# Minibinder mutations against the PTS system mannose-specific EIIBCA component

The target is the PTS system mannose-specific EIIBCA component from the Terrabacteria group.

Target sequence: MEIDKILDDNLILNDLKAESKIQVLEKLSEVLKENEYISEVDGFVKDVLEREKLGVTGIGNFVAIPHGQSDYVNETTIAIGKLNKEIEWESLDNNGVRIVILFVVKNDKNFADEHLKLLSKVASNLANEDILKKLLSADSKEEIKNCFRS

Starting minibinder: MEVLLPEGKVAKILPRIDRKKGEPYSVIIFMSKSGDLAAIDVEKSASEEDQVAKIRRVLRERGGDMENFTDDDIREVVRAAN

Co-folded model of the target and the binder:
């Protein structure tokens, strides 16, 4: 399955304990670093937070899609955190967030990146409210991954 | 709903209802060729020109590849959302 190229089990945290946006981003980035997707945690988190200043990433229905295009990224992927509780996150529907889908993008302008097409497919599934409901009810990594397999 | 735009640009339209006002709006996720993302909300009761103007402003403030969404791109997305 082509989408499985960016749905690494090691990057899906289905019971993430965090109190804030920054804690979520740090914990997801630590896992990304441990699995060699990024080279440096603090620099990558800074890049994501700078991006957060440019616009709201909470898309409603308790989902946020923060984005990190950064020189610290070794390989384009996504990291998913399903939080054990709702946290504050700037959202277009004024709700908090329980699901964070962090888009991790390598800063390489010289490639037609098949991974970017796969990221577009992930974003496409987020336009489907039934899929958002499935994400909220998912209790395992496999259930989370199945939300993006079409 | 998905709108395919020139040069690998994409917009995803998510219809919503404002819980406080009870009014319909859309969340639109713009994805640039480089994989950059912007989420922008537009009220369906606003005129086409007001929706276009809001999207243009947000994308220009975001900068980078988001500036490659042309007025024609933005109008196509707004019309698809309504």
């Amino acid at each position: 399955m082509e989408i499985d190229k960016i749905l690494d089990d090691n990057l899906i945290l289905n019971d993430l304990k965090a109190e804030s946006k920054i804690q979520v981003l740090e914990k997801l980035s630590e896992v990304l670093k441990e699995n060699e997707y990024i080279s440096e945690v603090d620099g990558f988190v800074k890049d994501v937070l700078e991006r957060e200043k440019l616009g709201v990433t909470g898309i409603g229905n308790f989902v946020a899609i923060p984005h990190g295009q950064s020189d610290y990224v070794n390989e384009t992927t996504i990291a998913i955190g399903k939080l054990n509780k709702e946290i504050e996150w700037e959202s277009l529907d004024n709700n908090g967030v329980r699901i964070v889908i962090l888009f991790v993008v390598k800063n390489d302008k010289n490639f037609a990146d098949e991974h970017l097409k796969l990221l577009s497919k992930v974003a496409s599934n987020l336009a489907n409210e039934d899929i958002l409901k499935k994400l909220l009810s998912a209790d395992s990594k496999e259930e989370i991954k199945n939300c993006f397999r079409s | 709903m998905e709108v395919l735009l020139p040069e690998g640009k994409v917009a995803k339209i998510l219809p919503r209802i404002d819980r406080k006002k009870g009014e319909p709006y859309s969340v639109i996720i713009f994805m640039s060729k480089s994989g950059d993302l912007a989420a922008i909300d537009v009220e369906k009761s606003a005129s086409e020109e007001d929706q276009v103007a809001k999207i243009r402003r947000v994308l220009r403030e975001r900068g980078g590849d988001m500036e490659n969404f042309t007025d024609d791109d933005i109008r196509e997305v707004v019309r698809a959302a309504n």

All structures and outcomes here are computed predictions, with no binding measurements behind them.

## The binder's strands 3 and 4

The first variant, I29→V + L37→G, ranks worse than the start. Originally, binder I29 rests against target I65, and binder L37 against target H67 and F103. With both shortened, the binder cannot be placed reliably. Lost hydrophobic contact is a likely cause, though neither mutation can be singled out.

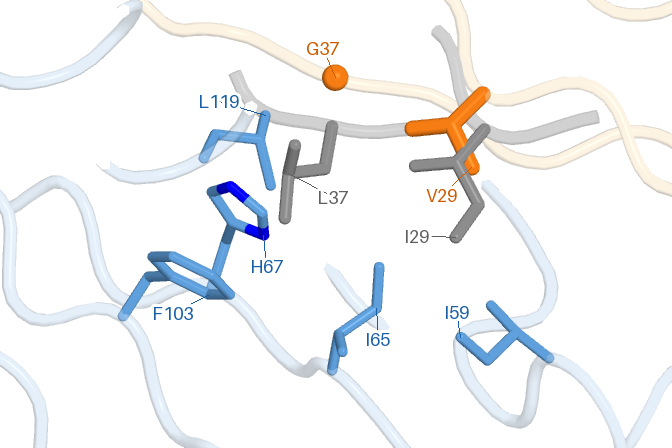
L37→G + I29→V is shown near target I65, H67 and F103, with old side chains gray, new ones orange and target residues blue. These views use one predicted model apiece and draw its polar contacts as dashes; some don't hold up in repeat predictions, and the text doesn't count them.

G35→Y + A39→V is predicted to be neutral and is not kept. The tyrosine retains glycine's backbone hydrogen bond to target H67, meets target V105, L116 and L119, and bonds to the L116 backbone. The valine contacts target I59, I65 and L92, where alanine only grazes the surface. Added contacts evidently do not guarantee a gain.

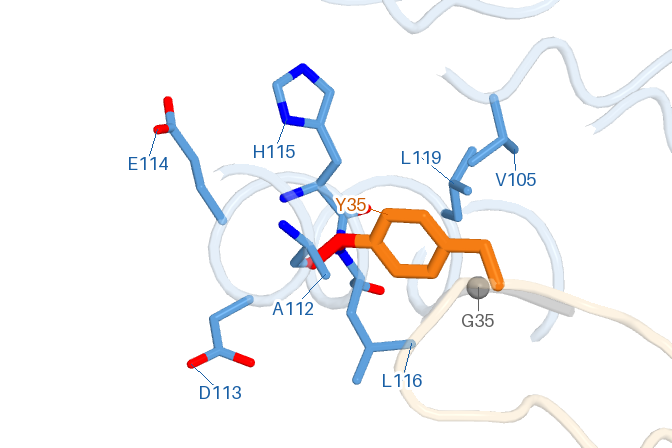
G35→Y is shown with target V105, L116 and L119.

M31→F leaves the ranking about the same, so methionine stays. It lies against target L119 and S120, whereas phenylalanine reaches target A123, perhaps trading one nonpolar contact for another of similar value.

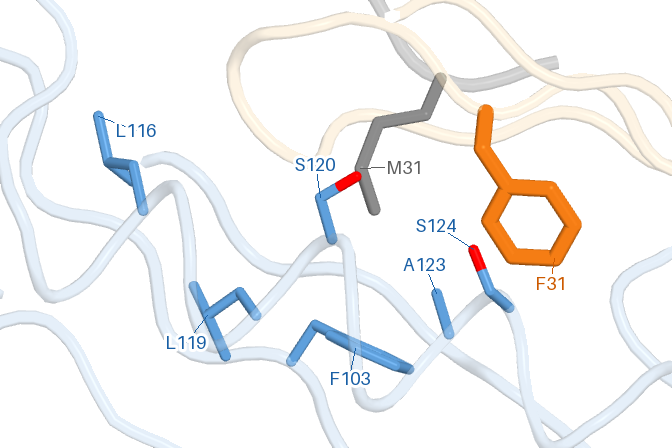
M31→F appears with target L119, S120 and A123.

D41→F brings a predicted loss. Binder D41 sits against target L92, and a hydrophobic ring might seem a better partner for leucine. Yet the variant has no dependable binding geometry, a result the original contact does not explain.

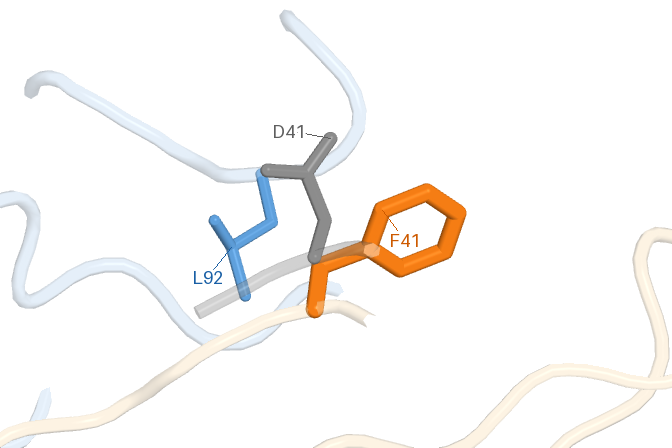
D41→F is drawn beside target L92.

D36→R is predicted to be deleterious. The aspartate forms a salt bridge with target R51 and touches target H67; with arginine, the binder's placement becomes uncertain. The charge reversal probably turns attraction to R51 into repulsion.

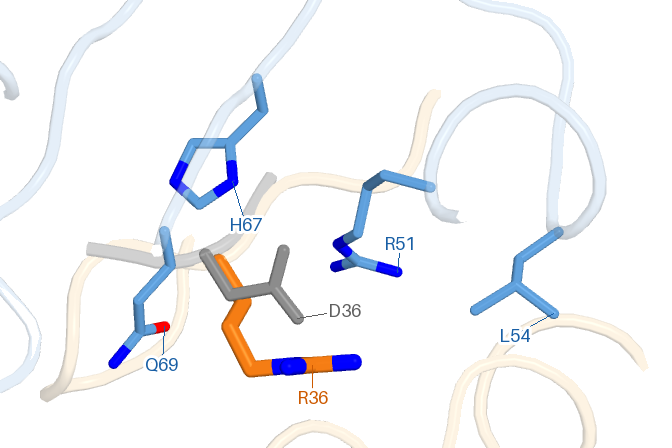
D36→R is overlaid on the earlier design's pose, near target R51 and H67.

## Around target I59

R16→T + R19→S ranks worse. Binder R16, on strand 2, only skims the target around I59, N61 and E129, while the binder's loop residue R19 brushes target N95. Such light contacts do not explain why the variant lacks a reliable pose, and the two mutations' effects cannot be separated.

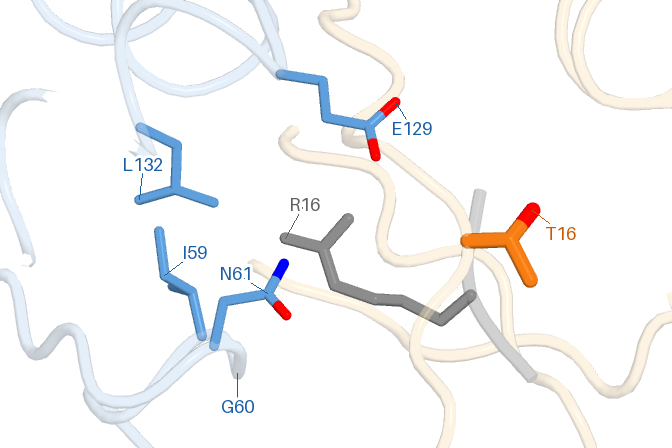
R16→T is shown with target I59, N61, E129 and L132.

V27→M + R62→Q also gives a predicted loss. Binder V27 nestles against target I59 and L92. Binder R62, on helix 1, touches target L54 but lies near the like-charged target R51. Glutamine should ease that repulsion, yet the double mutant cannot be positioned with confidence.

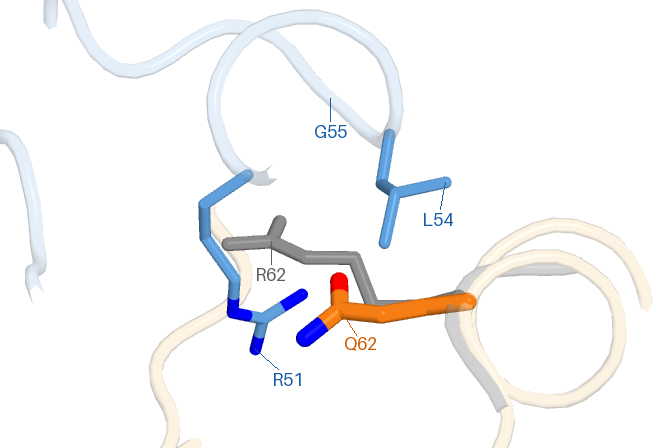
R62→Q is overlaid on the earlier design's pose, near target R51 and L54.

V27→M alone ranks worse than the start, which is still the best design so far. The placement is again uncertain, suggesting that compact valine fits against target I59 and L92 better than long, flexible methionine. This mutation could account for the preceding loss, leaving the effect of R62→Q unknown.

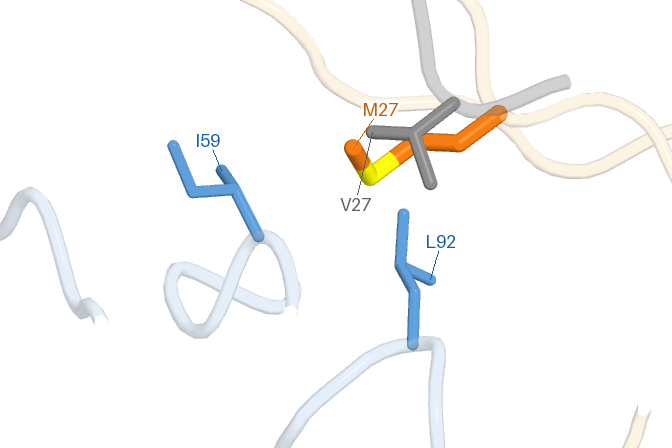
V27→M appears with target I59 and L92.

I29→F is predicted to be neutral and is not carried forward. Isoleucine, on strand 3, leans on target I65, while the ring meets target I59 and A127 instead. The position seems able to take a larger hydrophobic side chain, with the new contacts roughly making up for the old one.

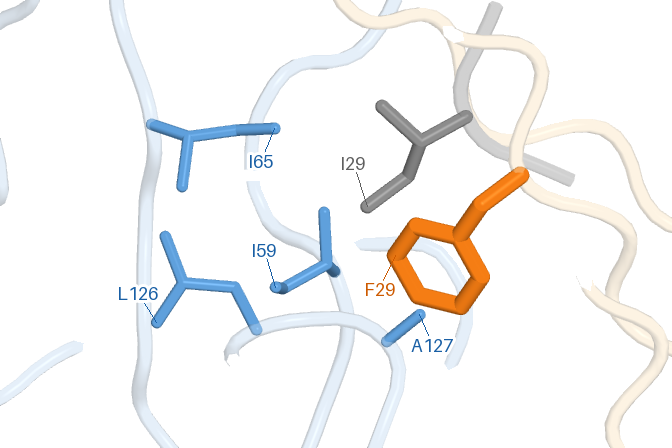
I29→F is drawn among target I59, I65, L126 and A127.

## Strand 2 and the target surface from S120 to L132

K12→T produces a large predicted gain and becomes the best design so far. Lysine hydrogen-bonds to the side chain and backbone of target S120 and lies along target A123 and S124. Threonine keeps only the S124 contact, but binder E2 now bonds to S120 and touches S124. A shorter, uncharged residue may let the binder settle more comfortably against this helix.

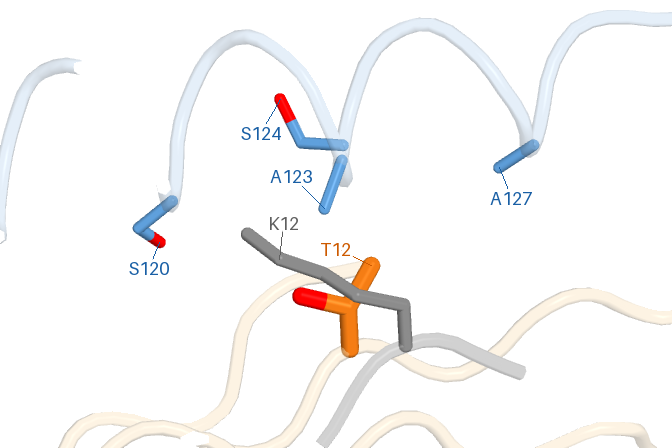
K12→T is shown with target S120, A123, S124 and A127.

T12→N ranks better still and is kept. Asparagine restores both hydrogen bonds to target S120 and touches target A123 as well as S124, while binder E2 gives up its S124 contact. Lysine makes these same contacts, so they cannot be the whole explanation. The amide plausibly supplies them without lysine's length and charge.

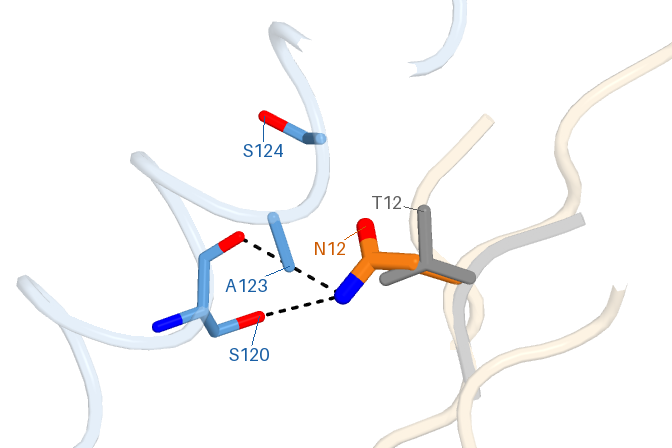
T12→N appears with target S120, A123 and S124.

R16→F is predicted to be deleterious. In the best design so far, which now carries N12, arginine hydrogen-bonds to the backbone of target L126 and A127. Phenylalanine rests on target L132 instead, and binder V10 picks up a contact with target L116. The ring cannot donate hydrogen bonds to backbone carbonyls, and the added nonpolar contacts apparently do not compensate.

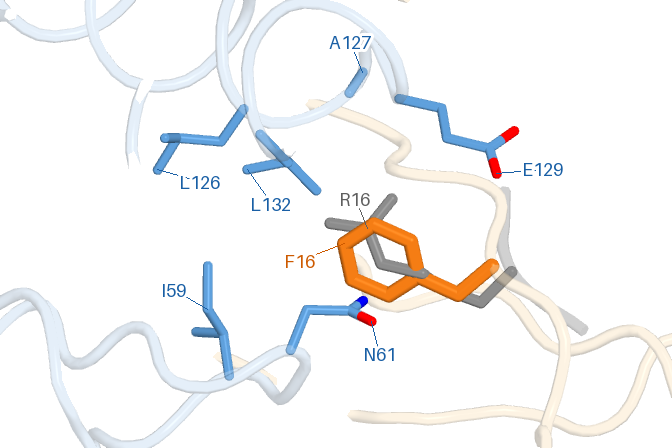
R16→F is drawn with target L126, A127, E129 and L132.

I17→V makes no appreciable difference to the ranking and is set aside. Isoleucine only just reaches target E129, and valine has no consistent contact with the target. Removing one carbon at the rim of the interface probably matters little.

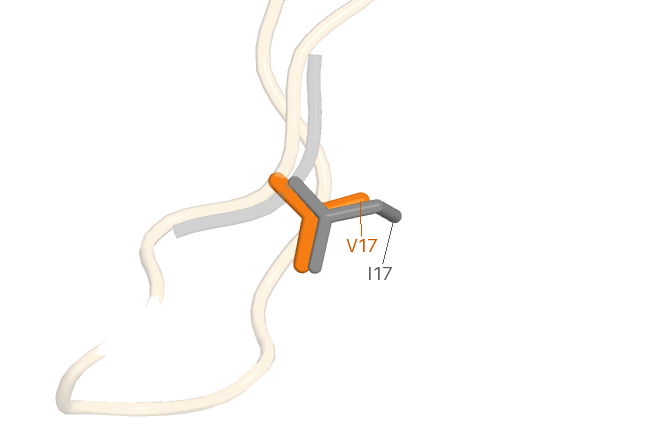
I17→V is shown with no target residue near enough to be drawn.

## Facing target I65 and H67

I29→R ranks far worse than the best design so far. Isoleucine gives target I65 a nonpolar partner, whereas the arginine variant has no trustworthy placement. Since phenylalanine is tolerated here in the starting design, the likely problem is burying a charge among hydrophobic residues, more than size alone.

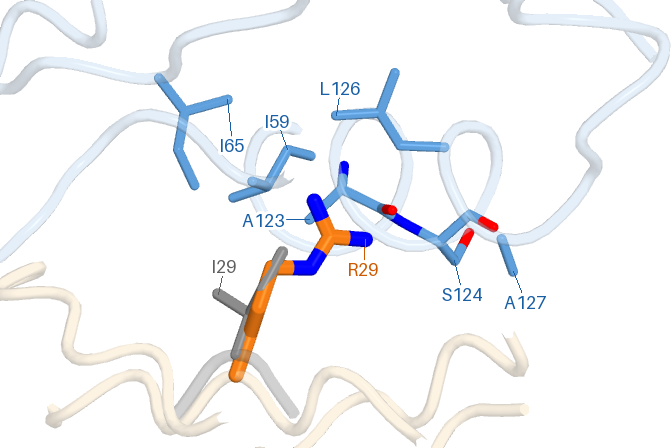
I29→R is overlaid on the earlier design's pose, near target I59, I65, L126 and A127.

A39→Y causes a large predicted loss. Alanine, on strand 4, makes only glancing contact with target V56, I59 and L92. Tyrosine presses against target T57, I59 and I65 and bonds to the I65 backbone, but binder I29 loses its own contact with I65. The bulky ring may wedge the surfaces apart, which would fit with the smaller valine being tolerated in the earlier double mutant.

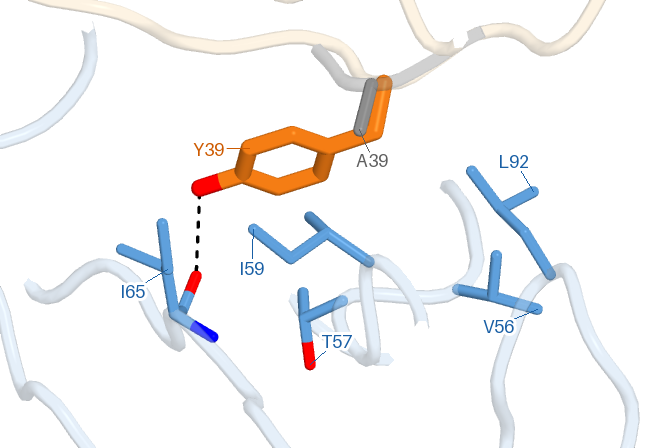
A39→Y appears with target T57, I59, I65 and L92.

R62→K is predicted to be neutral, and arginine stays. At this stage binder R62 touches target L54 and hydrogen-bonds to target H67. Lysine does both, and also lies against target R51 and bonds to it through the binder's backbone. Both side chains put a positive charge near R51, which may be why the exchange changes so little.

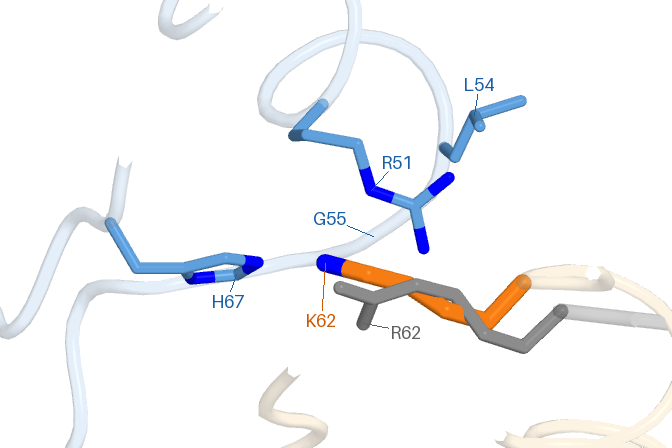
R62→K is shown with target R51, L54 and H67.

## Strand 4 and its neighboring loop

K33→E + G35→W ranks far worse. Binder K33, in the loop, grazes target L116, while glutamate makes no lasting contact. Glycine here only skims target V105 and L116; tryptophan lies against both and against target L119, and binder I29 gains a contact with target I59. These contacts do not explain the loss. The charge reversal, the indole's bulk or both could be responsible.

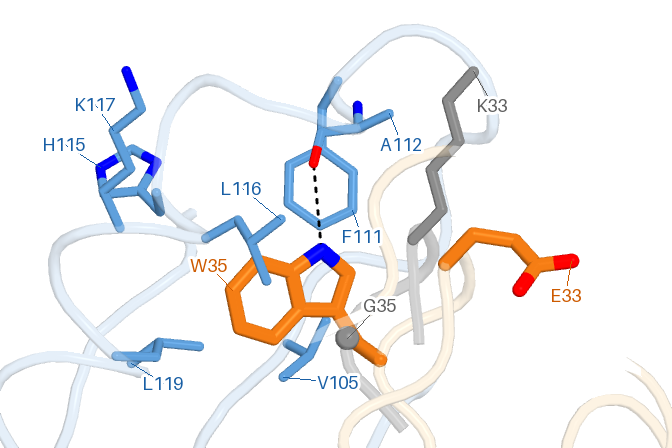
G35→W + K33→E is drawn with target V105, L116 and L119.

L37→W + I40→V is predicted to be beneficial, and both mutations are kept. Leucine touches target H67 and F103, and its backbone bonds to H67. Tryptophan spreads across target R51, T57, I65, H67 and L119, hydrogen-bonds to H67 and bonds to R51 through its backbone. Binder position 40 merely brushes target L92 as either residue.

Elsewhere, binder V10 gains contact with target L116 and binder L14 with target A123, while binder N12, V27 and I29 no longer rest on target S124, I59 and I65, respectively. Tryptophan's broad ring and polar NH appear well suited to this mixed polar and nonpolar patch, but neither mutation is tested alone, so the gain belongs to the pair.

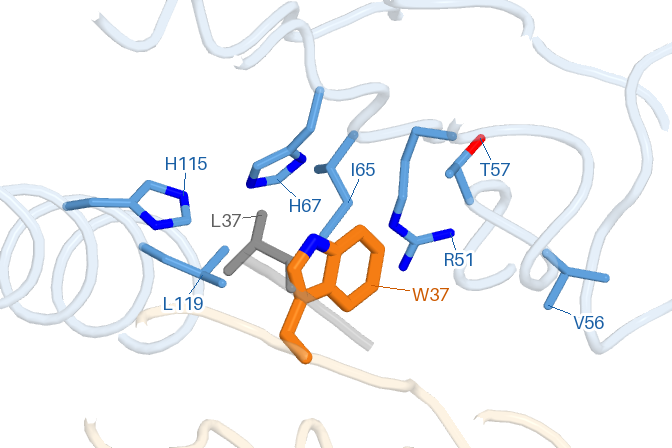
L37→W is shown with target R51, T57, I65, H67 and L119.

## The interface as a whole

The best design overall carries K12→N + L37→W + I40→V. It ranks far better than the start, and its interface is predicted with confidence.

Final minibinder: MEVLLPEGKVANILPRIDRKKGEPYSVIIFMSKSGDWAAVDVEKSASEEDQVAKIRRVLRERGGDMENFTDDDIREVVRAAN

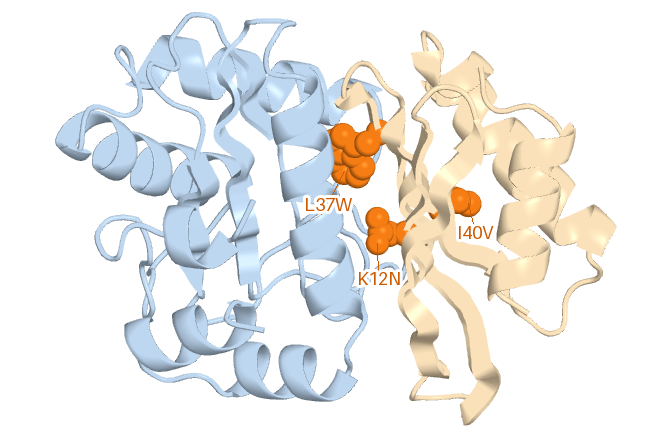
The whole final complex is shown with the target pale blue, the binder pale orange and the side chains that differ from the start as orange spheres.

The predictions favor a binder whose strands present a hydrophobic center with polar groups around it. In the center, binder W37, introduced together with V40, covers the patch around target I65 and H67. Binder V10, L14 and M31 line the target's helical surface from L116 to A127, and a compact valine at position 27 meets target L92. Position 29 suits a hydrophobic residue, and position 39 a small one.

Among the polar positions, the clearest predicted preference is for a short, uncharged side chain at binder position 12, with asparagine the best of those tried. In the final design it bonds to target S120 and S124, and binder E2 also bonds to S120. Arginine is favored at position 16, where it bonds to target N61 and the L126 backbone. Aspartate is preferred to arginine at position 36, near target R51, and to phenylalanine at position 41. Position 62 accepts arginine or lysine against target L54.

The predictions argue against arginine at binder position 29, tyrosine at 39, methionine at 27 and phenylalanine at 16, as well as the pairs I29→V + L37→G and K33→E + G35→W. They favor side chains matched to each site in size and polarity over those that simply touch more of the target.